Student: The target is a helix-turn-helix domain-containing protein from Alphaproteobacteria, with this sequence: MIEEIRIAGSRSPTRIDQMVGEKIRELRTAQNFTLSELGQELGISHQQLQKYETGTNRLSAGMLASVARVLRVPISELFQDAEAGTPDKRDPVTEARARCHTLVDRTNSVGKLETMAKVLRALSTD

The starting nanobody is: EVQLVESGGGVVQPGGSLRLSCVASRIDIRLIAIAWYRQTPGNQRDWLATINTKGRIYYADSVKGRFTVSRDNAKNTVYLQMNSLRPEDTALYYCRDLDYDYWGQGTLVTVSS

Co-folded model of the target and the binder:
């Protein structure tokens, strides 16, 4: 028997909606959109957009997709805690990945590259 | 009715510094995002920097490292500290409310020897 798991959202309508709205406002102002300018791109009034940003109204999935597209961010970013910010301006994983790529890319020896592959393989296994 | 008033413009030599002020009235400065712009004759206004309601600050690449934004909540004021000024920084400087889309009147900065 598959037990039905209720997602007891810690959701109050205001908490999750406020978190998403605050993130939208952060991204909007970081890109120098006014409420009217972003509203125009989304096809809504600035008053409606303000209600989304304050968490007074909930965004539909379609509106979330439109916001993500206009602000040029992945939709998942809209659910990140605005107070933590975007994960610091240099996401540690992304930075670490870039350093790894740089090391591999500047290596011009087949032997060294093969050794790097063995090390990486060993690190990737449980 | 939100009002924004810029001040602090003037004439300064290259390499000098100025601090511009943007005083808000009829709204708490903490409740709005404020951006600084500048405009030379015949051109559109260029964005320089923004401070959001949480105090996070963003800069255009052209001024990063030379210009600093700060906010004094007790004086309901946002500042633009401009250092290492160059003749190309000569412009009319505006603050703008990104939530209600109000502009100040502008304050003139002239950088000349």
């Amino acid at each position: 028997m598959i037990e039905e798991i209720r997602i007891a959202g810690s959701r109050s309508p205001t908490r999750i909606d406020q978190m998403v709205g605050e993130k939208i406002r952060e991204l909007r102002t970081a890109q120098n959109f006014t409420l009217s300018e972003l509203g125009q791109e989304l096809g809504i009034s600035h008053q409606q957009l303000q209600k989304y940003e304050t968490g007074t109204n909930r965004l539909s999935a379609g509106m979330l997709a439109s916001v993500a597209r206009v602000l040029r961010v992945p939709i998942s970013e809209l659910f990140q805690d605005a107070e933590a910010g975007t994960p610091d301006k240099r996401d540690p994983v992304t930075e670490a990945r870039a350093r790894c790529h740089t090391l591999v890319d500047r290596t011009n020896s087949v032997g060294k590259l093969e050794t790097m592959a063995k090390v990486l393989r060993a690190l990737s296994t449980d | 009715e939100v009002q924004l008033v810029e001040s602090g413009g003037g004439v300064v030599q290259p390499g000098g510094s100025l601090r511009l002020s943007c005083v808000a009235s009829r709204i708490d400065i903490r409740l709005i995002a404020i951006a600084w712009y500048r405009q030379t004759p015949g051109n559109q206004r260029d964005w320089l920097a923004t401070i959001n309601t949480k105090g996070r600050i963003y800069y255009a690449d052209s001024v990063k490292g030379r210009f600093t934004v700060s906010r004094d909540n007790a004086k309901n004021t946002v500042y633009l500290q401009m250092n290492s000024l160059r003749p190309e920084d000569t412009a009319l400087y505006y603050c703008r409310d990104l939530d209600y889309d109000y502009w100040g009147q502008g304050t003139l900065v002239t950088v000349s020897s």

Numbering runs sequentially along each chain, without an antibody scheme. How does the binder sit?

Tutor: It lies against the target helix carrying R25, E26, R28, T29 and A30, and the following loop, N32 to T34. CDR1 and CDR2 meet the helix, framework W47 meets the loop, and CDR3 spans both, reaching target L35, E37 and Q50. Every structure and binding effect here comes from computational prediction rather than measurement.

Student: Binder T50, in CDR2, rests on target T29 and hydrogen-bonds to target N32. Suppose T50→L were introduced. What would happen to binding?

Tutor: It would probably weaken, and no reliable pose emerges. Leucine cannot replace the hydroxyl's hydrogen bond, which may matter in these surroundings.

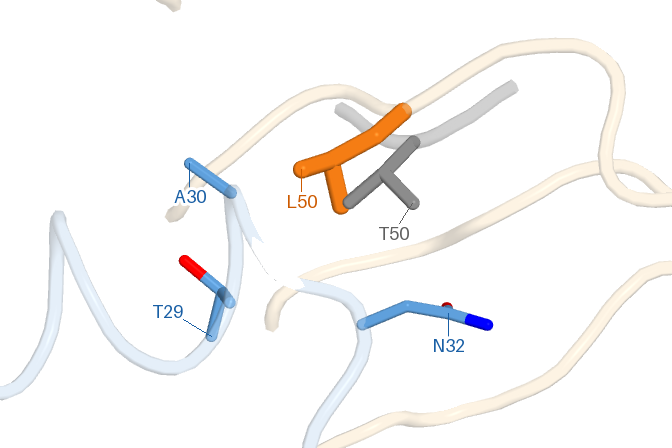
T50→L beside target T29, A30 and N32, with the old side chain gray, the new one orange and target residues blue. In every panel, a dashed line is a polar contact in that particular model; the discussion ignores those that don't recur across predictions.

Student: Next comes D28→I/R30→S/T53→S. The two CDR1 residues make no lasting contact, and CDR2's T53 grazes target R25. What happens?

Tutor: Predicted binding stays put, as do those contacts. These side chains apparently contribute little, so the starting design remains our template, the best so far.

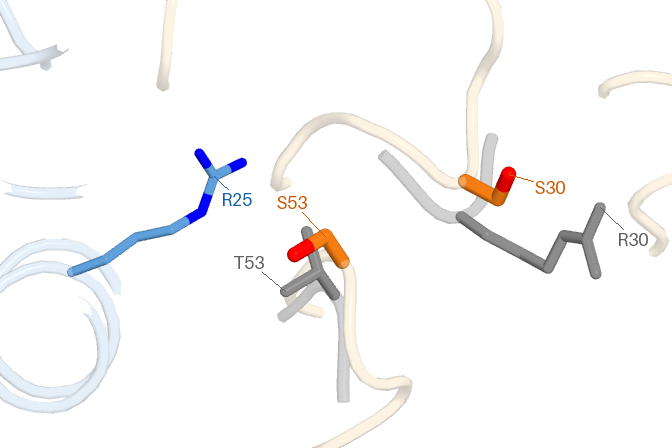
T53→S and R30→S, with target R25.

Student: R96, in CDR3, forms a salt bridge with target E37. Can you tell me whether R96→K damages the interface?

Tutor: Yes, binding likely suffers, and the placement becomes uncertain. Lysine keeps the charge but may lack the reach or geometry of arginine's guanidinium group.

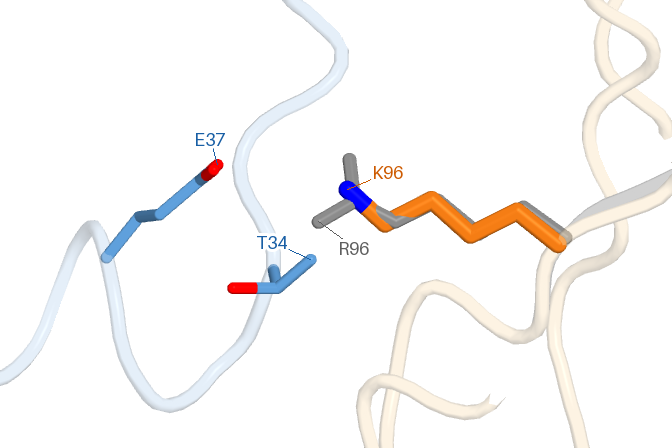
R96→K with target T34 and E37.

Student: Suppose we take Y58→W/D99→Y. CDR2's Y58 lies against target A30, while CDR3's D99 pairs with target R25 and R28, near the like-charged target E53.

Tutor: Binding would probably weaken, with no dependable pose. Losing two salt bridges is a plausible cause, though the bulkier tryptophan could contribute.

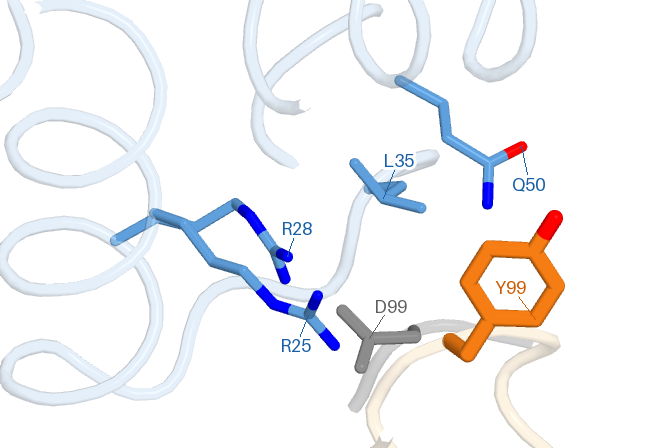
D99→Y laid onto the template's pose, with target R25, R28, L35 and Q50.

Student: What happens with Y58→I alone, at that contact with target A30?

Tutor: Expected binding is about the same, and the template stays. Isoleucine still covers the alanine, suggesting that this small nonpolar contact needs no aromatic ring.

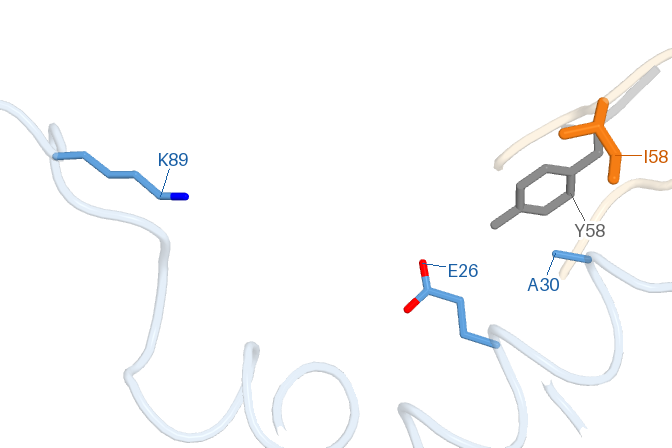
Y58→I with target E26, A30 and K89.

Student: Does T53→W/R56→K/D101→T damage the interface? T53 brushes target R25, CDR2's R56 pairs with target E26, and CDR3's D101 rests on target T34.

Tutor: No, it likely benefits binding greatly, and this candidate becomes the template. W53 spreads over target R25, E26 and T29. K56 has no steady contact, T101 keeps target T34, and D99 gains packing against target L35. The broad indole covering the helix is an attractive explanation, but three substitutions arrive together.

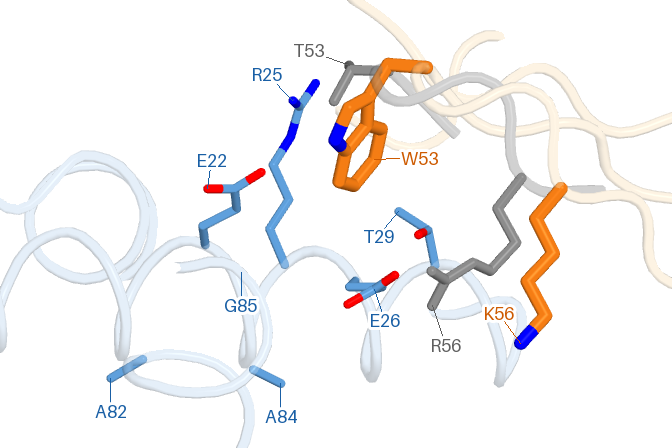
T53→W and R56→K near target E22, R25, E26 and T29.

Student: Suppose I32→P/N52→R/Y100→H were introduced. CDR1's I32 now skims target R25, CDR2's N52 has no regular partner, and Y100 just reaches target T34.

Tutor: Binding would probably weaken sharply, with no convincing pose. Those faint contacts don't explain it. Proline might distort CDR1, or arginine might crowd the interface.

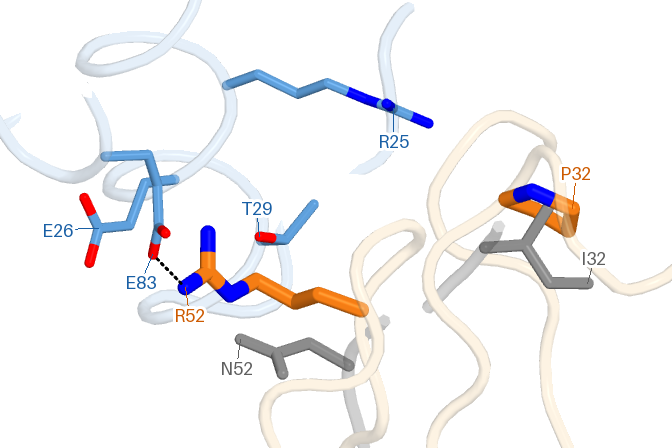
N52→R and I32→P with target R25, E26, T29 and E83.

Student: L31, in CDR1, hydrogen-bonds through its backbone to target R25. What happens with L31→N?

Tutor: Predicted binding holds level, so we keep the template. Asparagine makes the same bond, presumably because it needs only the main chain.

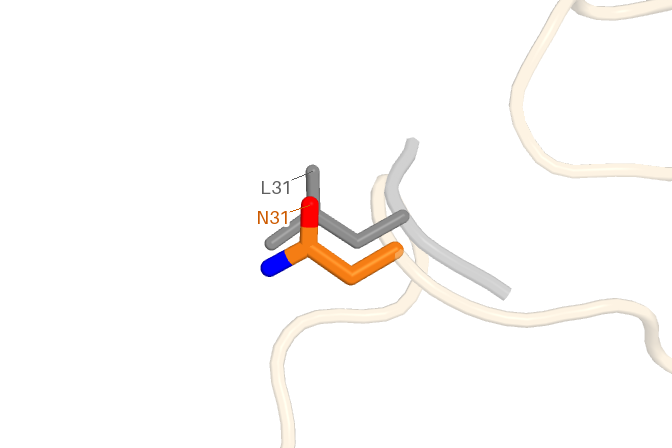
L31→N, with no target residue close enough to be drawn.

Student: Is T50→I/K54→P/L98→T damaging? T50 now grazes target T29 and N32, and CDR2's K54 pairs with target E22 and E26. CDR3's L98 lies on target T29, with backbone hydrogen bonds to target R28 and L35.

Tutor: Yes, binding likely suffers badly, and no trustworthy pose remains. Proline removes a charge facing two glutamates and constrains the loop, while threonine makes a greasy contact more polar. Any of the three substitutions could be responsible.

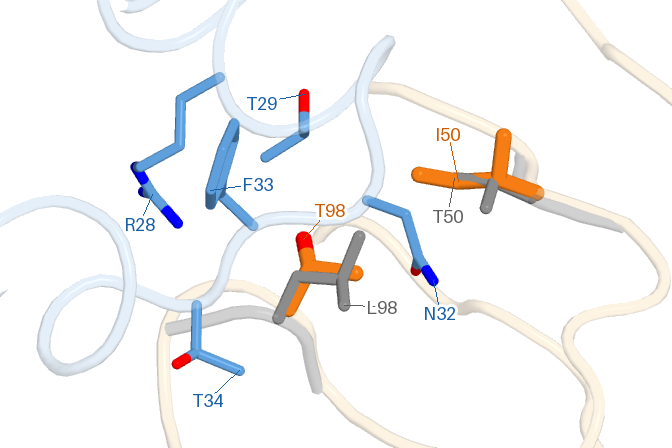
L98→T and T50→I laid onto the template's pose, with target R28, T29, N32, F33 and T34.

Student: Suppose W53→S replaced the ring lying across target R25, E26 and T29.

Tutor: Binding would probably fall steeply, with the pose left unresolved. This isolates position 53: serine is tolerated in the starting design, but this template appears to depend on tryptophan's large surface.

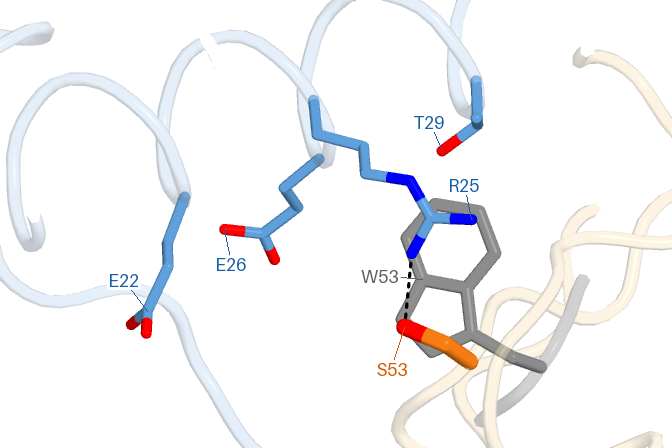
W53→S with target E22, R25, E26 and T29.

Student: Next is L98→V, where leucine touches target T29 and bonds through its backbone to target R28 and L35. What happens?

Tutor: Predicted binding increases, giving a new template. V98 nestles against target T29 and N32, without those backbone bonds. Target N32 trades its contacts with binder Y37 for hydrogen bonds to binder W47 and T50, and W53 gains one to target E22. The shorter side chain may let its neighbors settle more snugly.

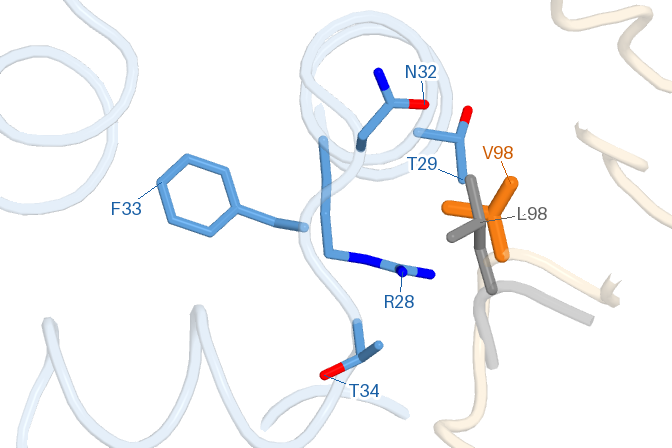
L98→V with target R28, T29, N32, F33 and T34.

Student: Would W53→T/I57→K/V98→L hurt? W53 and V98 make the contacts you just described, and CDR2's I57 has no stable one.

Tutor: Yes, binding likely suffers heavily, and the binder has no clear placement. Removing the ring and undoing the valine probably both cost something, while the lysine's share is unknown.

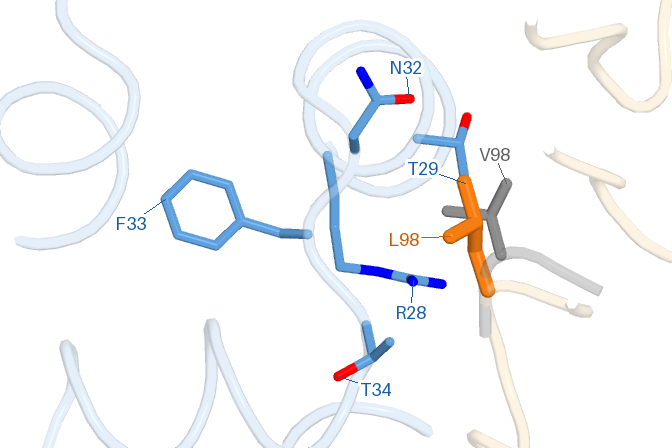
V98→L with target R28, T29, N32, F33 and T34.

Student: Suppose Y58→T were introduced, where tyrosine still meets target A30.

Tutor: Probably little change at all, and the template stands. Threonine loses steady contact with the alanine, so that contact seems dispensable here.

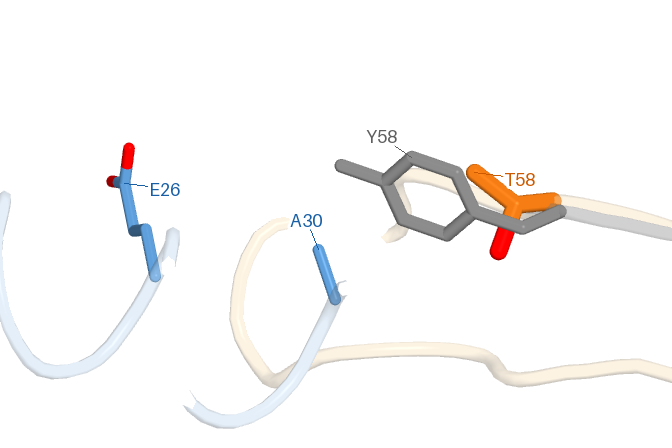
Y58→T with target E26 and A30.

Student: Now T50→L/Y58→I. T50 hydrogen-bonds to target N32, and Y58 sits on target A30. What happens?

Tutor: Expected binding increases, and both substitutions enter the template. L50 presses on target T29, and I58 keeps target A30. Binder Y37 again packs against and hydrogen-bonds to target N32, while W47 loses its bond there and W53 leaves target T29. Leucine alone is unfavorable in the starting design, so its effect seems to depend on its neighbors. Perhaps Y37 now compensates for the missing hydroxyl, though neither substitution is isolated in this setting.

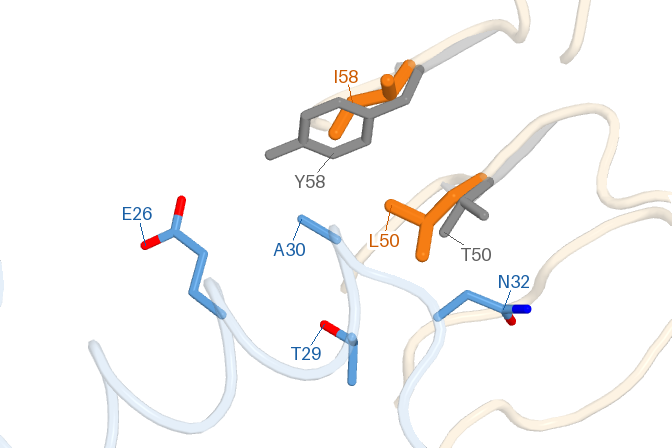
T50→L and Y58→I with target E26, T29, A30 and N32.

Student: Can you tell me whether N52→F/V98→L does damage? N52 lightly touches target E26, and V98 sits against target T29 and N32.

Tutor: Yes, binding likely drops a long way, with no credible pose. Leucine gives up valine's apparent advantage, and phenylalanine may be too bulky beside W53.

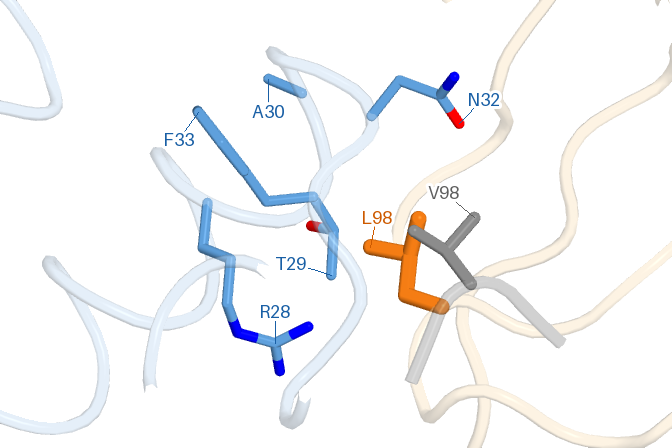
V98→L laid onto the template's pose, with target R28, T29, A30, N32 and F33.

Student: Suppose we have R96→K/Y100→N. R96 now only skims target N32 and T34, while Y100 lies on target L35 and hydrogen-bonds to target Q50.

Tutor: Binding would probably weaken. Both new residues merely graze target T34. Asparagine seems too short to replace tyrosine's packing and hydrogen bond, but the lysine is also unfavorable alone in the starting design.

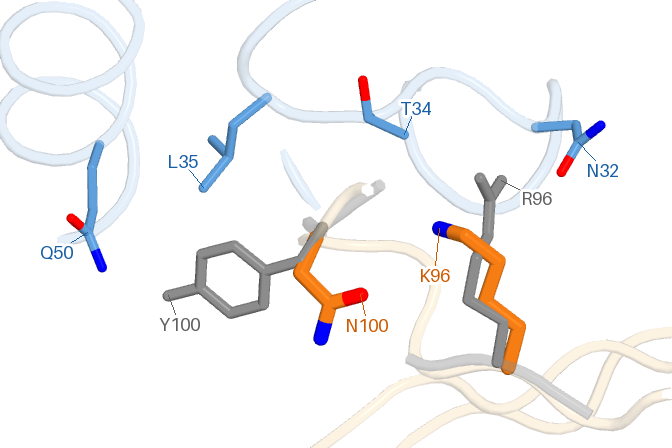
Y100→N and R96→K with target N32, T34, L35 and Q50.

Student: What happens with L31→I/D99→R? L31 has its backbone bond to target R25. D99 pairs with target R25 and R28, sits near target E53, and meets target L35 through packing and a backbone hydrogen bond.

Tutor: Predicted binding decreases greatly, and no firm pose is found. Placing a positive charge against two arginines is the likelier cause, since position 31 tolerates at least one other side chain.

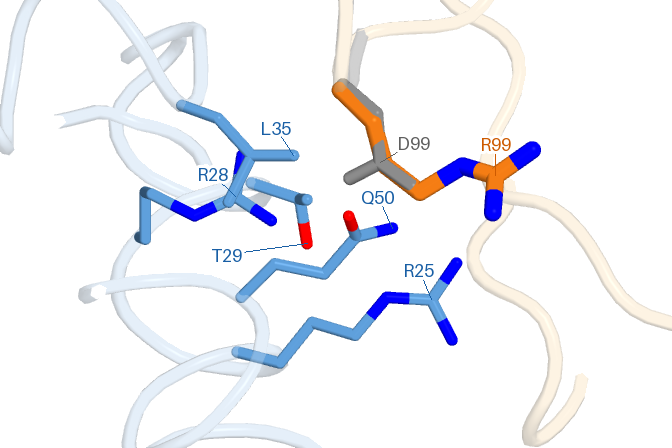
D99→R laid onto the template's pose, with target R25, R28, T29, L35 and Q50.

Student: Does L31→Q/K56→Y/D99→Y harm the interface? L31 and D99 start from those same contacts, and K56 brushes target E26.

Tutor: Yes, binding likely suffers severely, leaving the pose in doubt. Every candidate that replaces D99 fares worse, which points to its salt bridges, although other substitutions always accompany it.

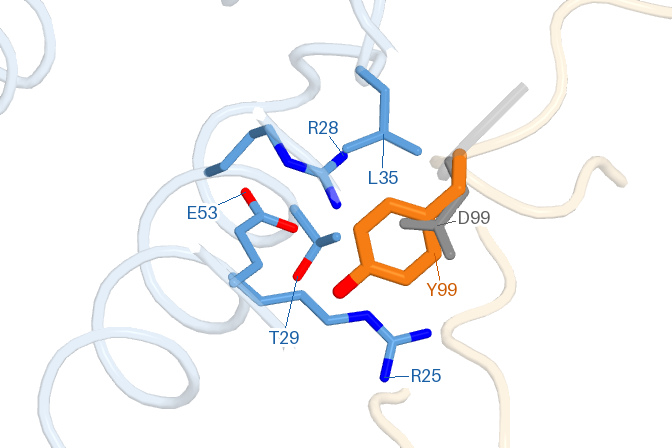
D99→Y laid onto the template's pose, with target R25, R28, T29, L35 and E53.

Student: Suppose W53→S/K56→R/V98→L were introduced. W53 covers target E22, R25 and E26 and hydrogen-bonds to that E22. K56 grazes target E26, and V98 meets target T29 and N32.

Tutor: Binding would probably weaken a great deal, with no settled pose. Arginine might regain its salt bridge, but that apparently cannot offset losing both tryptophan and valine.

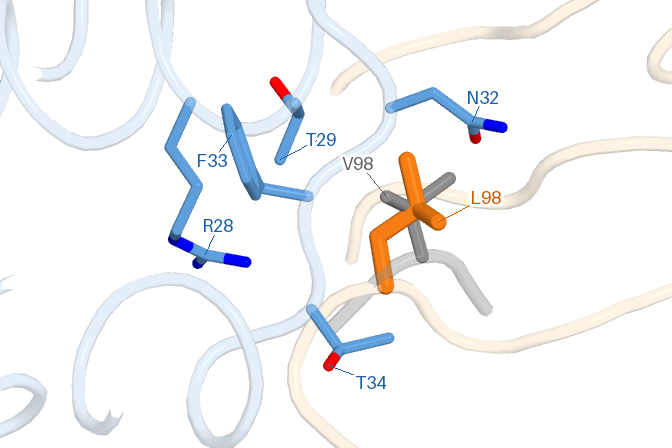
V98→L with target R28, T29, N32, F33 and T34.

Student: Which design is best overall?

Tutor: The one carrying T50→L/T53→W/R56→K/Y58→I/L98→V/D101→T, which has a confidently modelled interface and is predicted to bind far better than the start: EVQLVESGGGVVQPGGSLRLSCVASRIDIRLIAIAWYRQTPGNQRDWLALINWKGKIIYADSVKGRFTVSRDNAKNTVYLQMNSLRPEDTALYYCRDVDYTYWGQGTLVTVSS

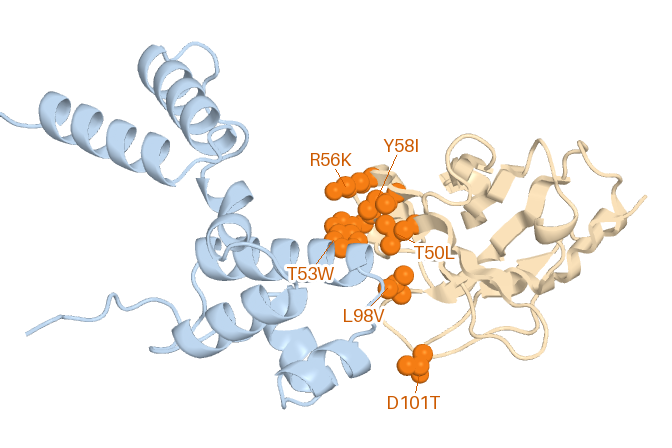
The final complex, with the target pale blue, the binder pale orange and side chains that differ from the start as orange spheres.

Student: So what does this target want from a binder?

Tutor: The predictions favor a large aromatic at binder position 53, covering target E22, R25 and E26, and compact valine at 98, against target T29 and N32. Single substitutions support both.

Less directly, they favor an acid at binder 99 facing target R25 and R28, lysine at 54 pairing with target E26 and D81, tyrosine at 100 reaching target L35 and Q50, and arginine over lysine at 96. Leucine at 50 suits target T29 in the final setting, where binder Y37 hydrogen-bonds to target N32. Binder positions 31 and 58 appear more forgiving.

They argue against shrinking W53, restoring leucine at 98, or removing or reversing D99's charge. Prolines at binder 32 and 54 and bulky residues at 52 also warrant caution, though they appear only alongside other substitutions.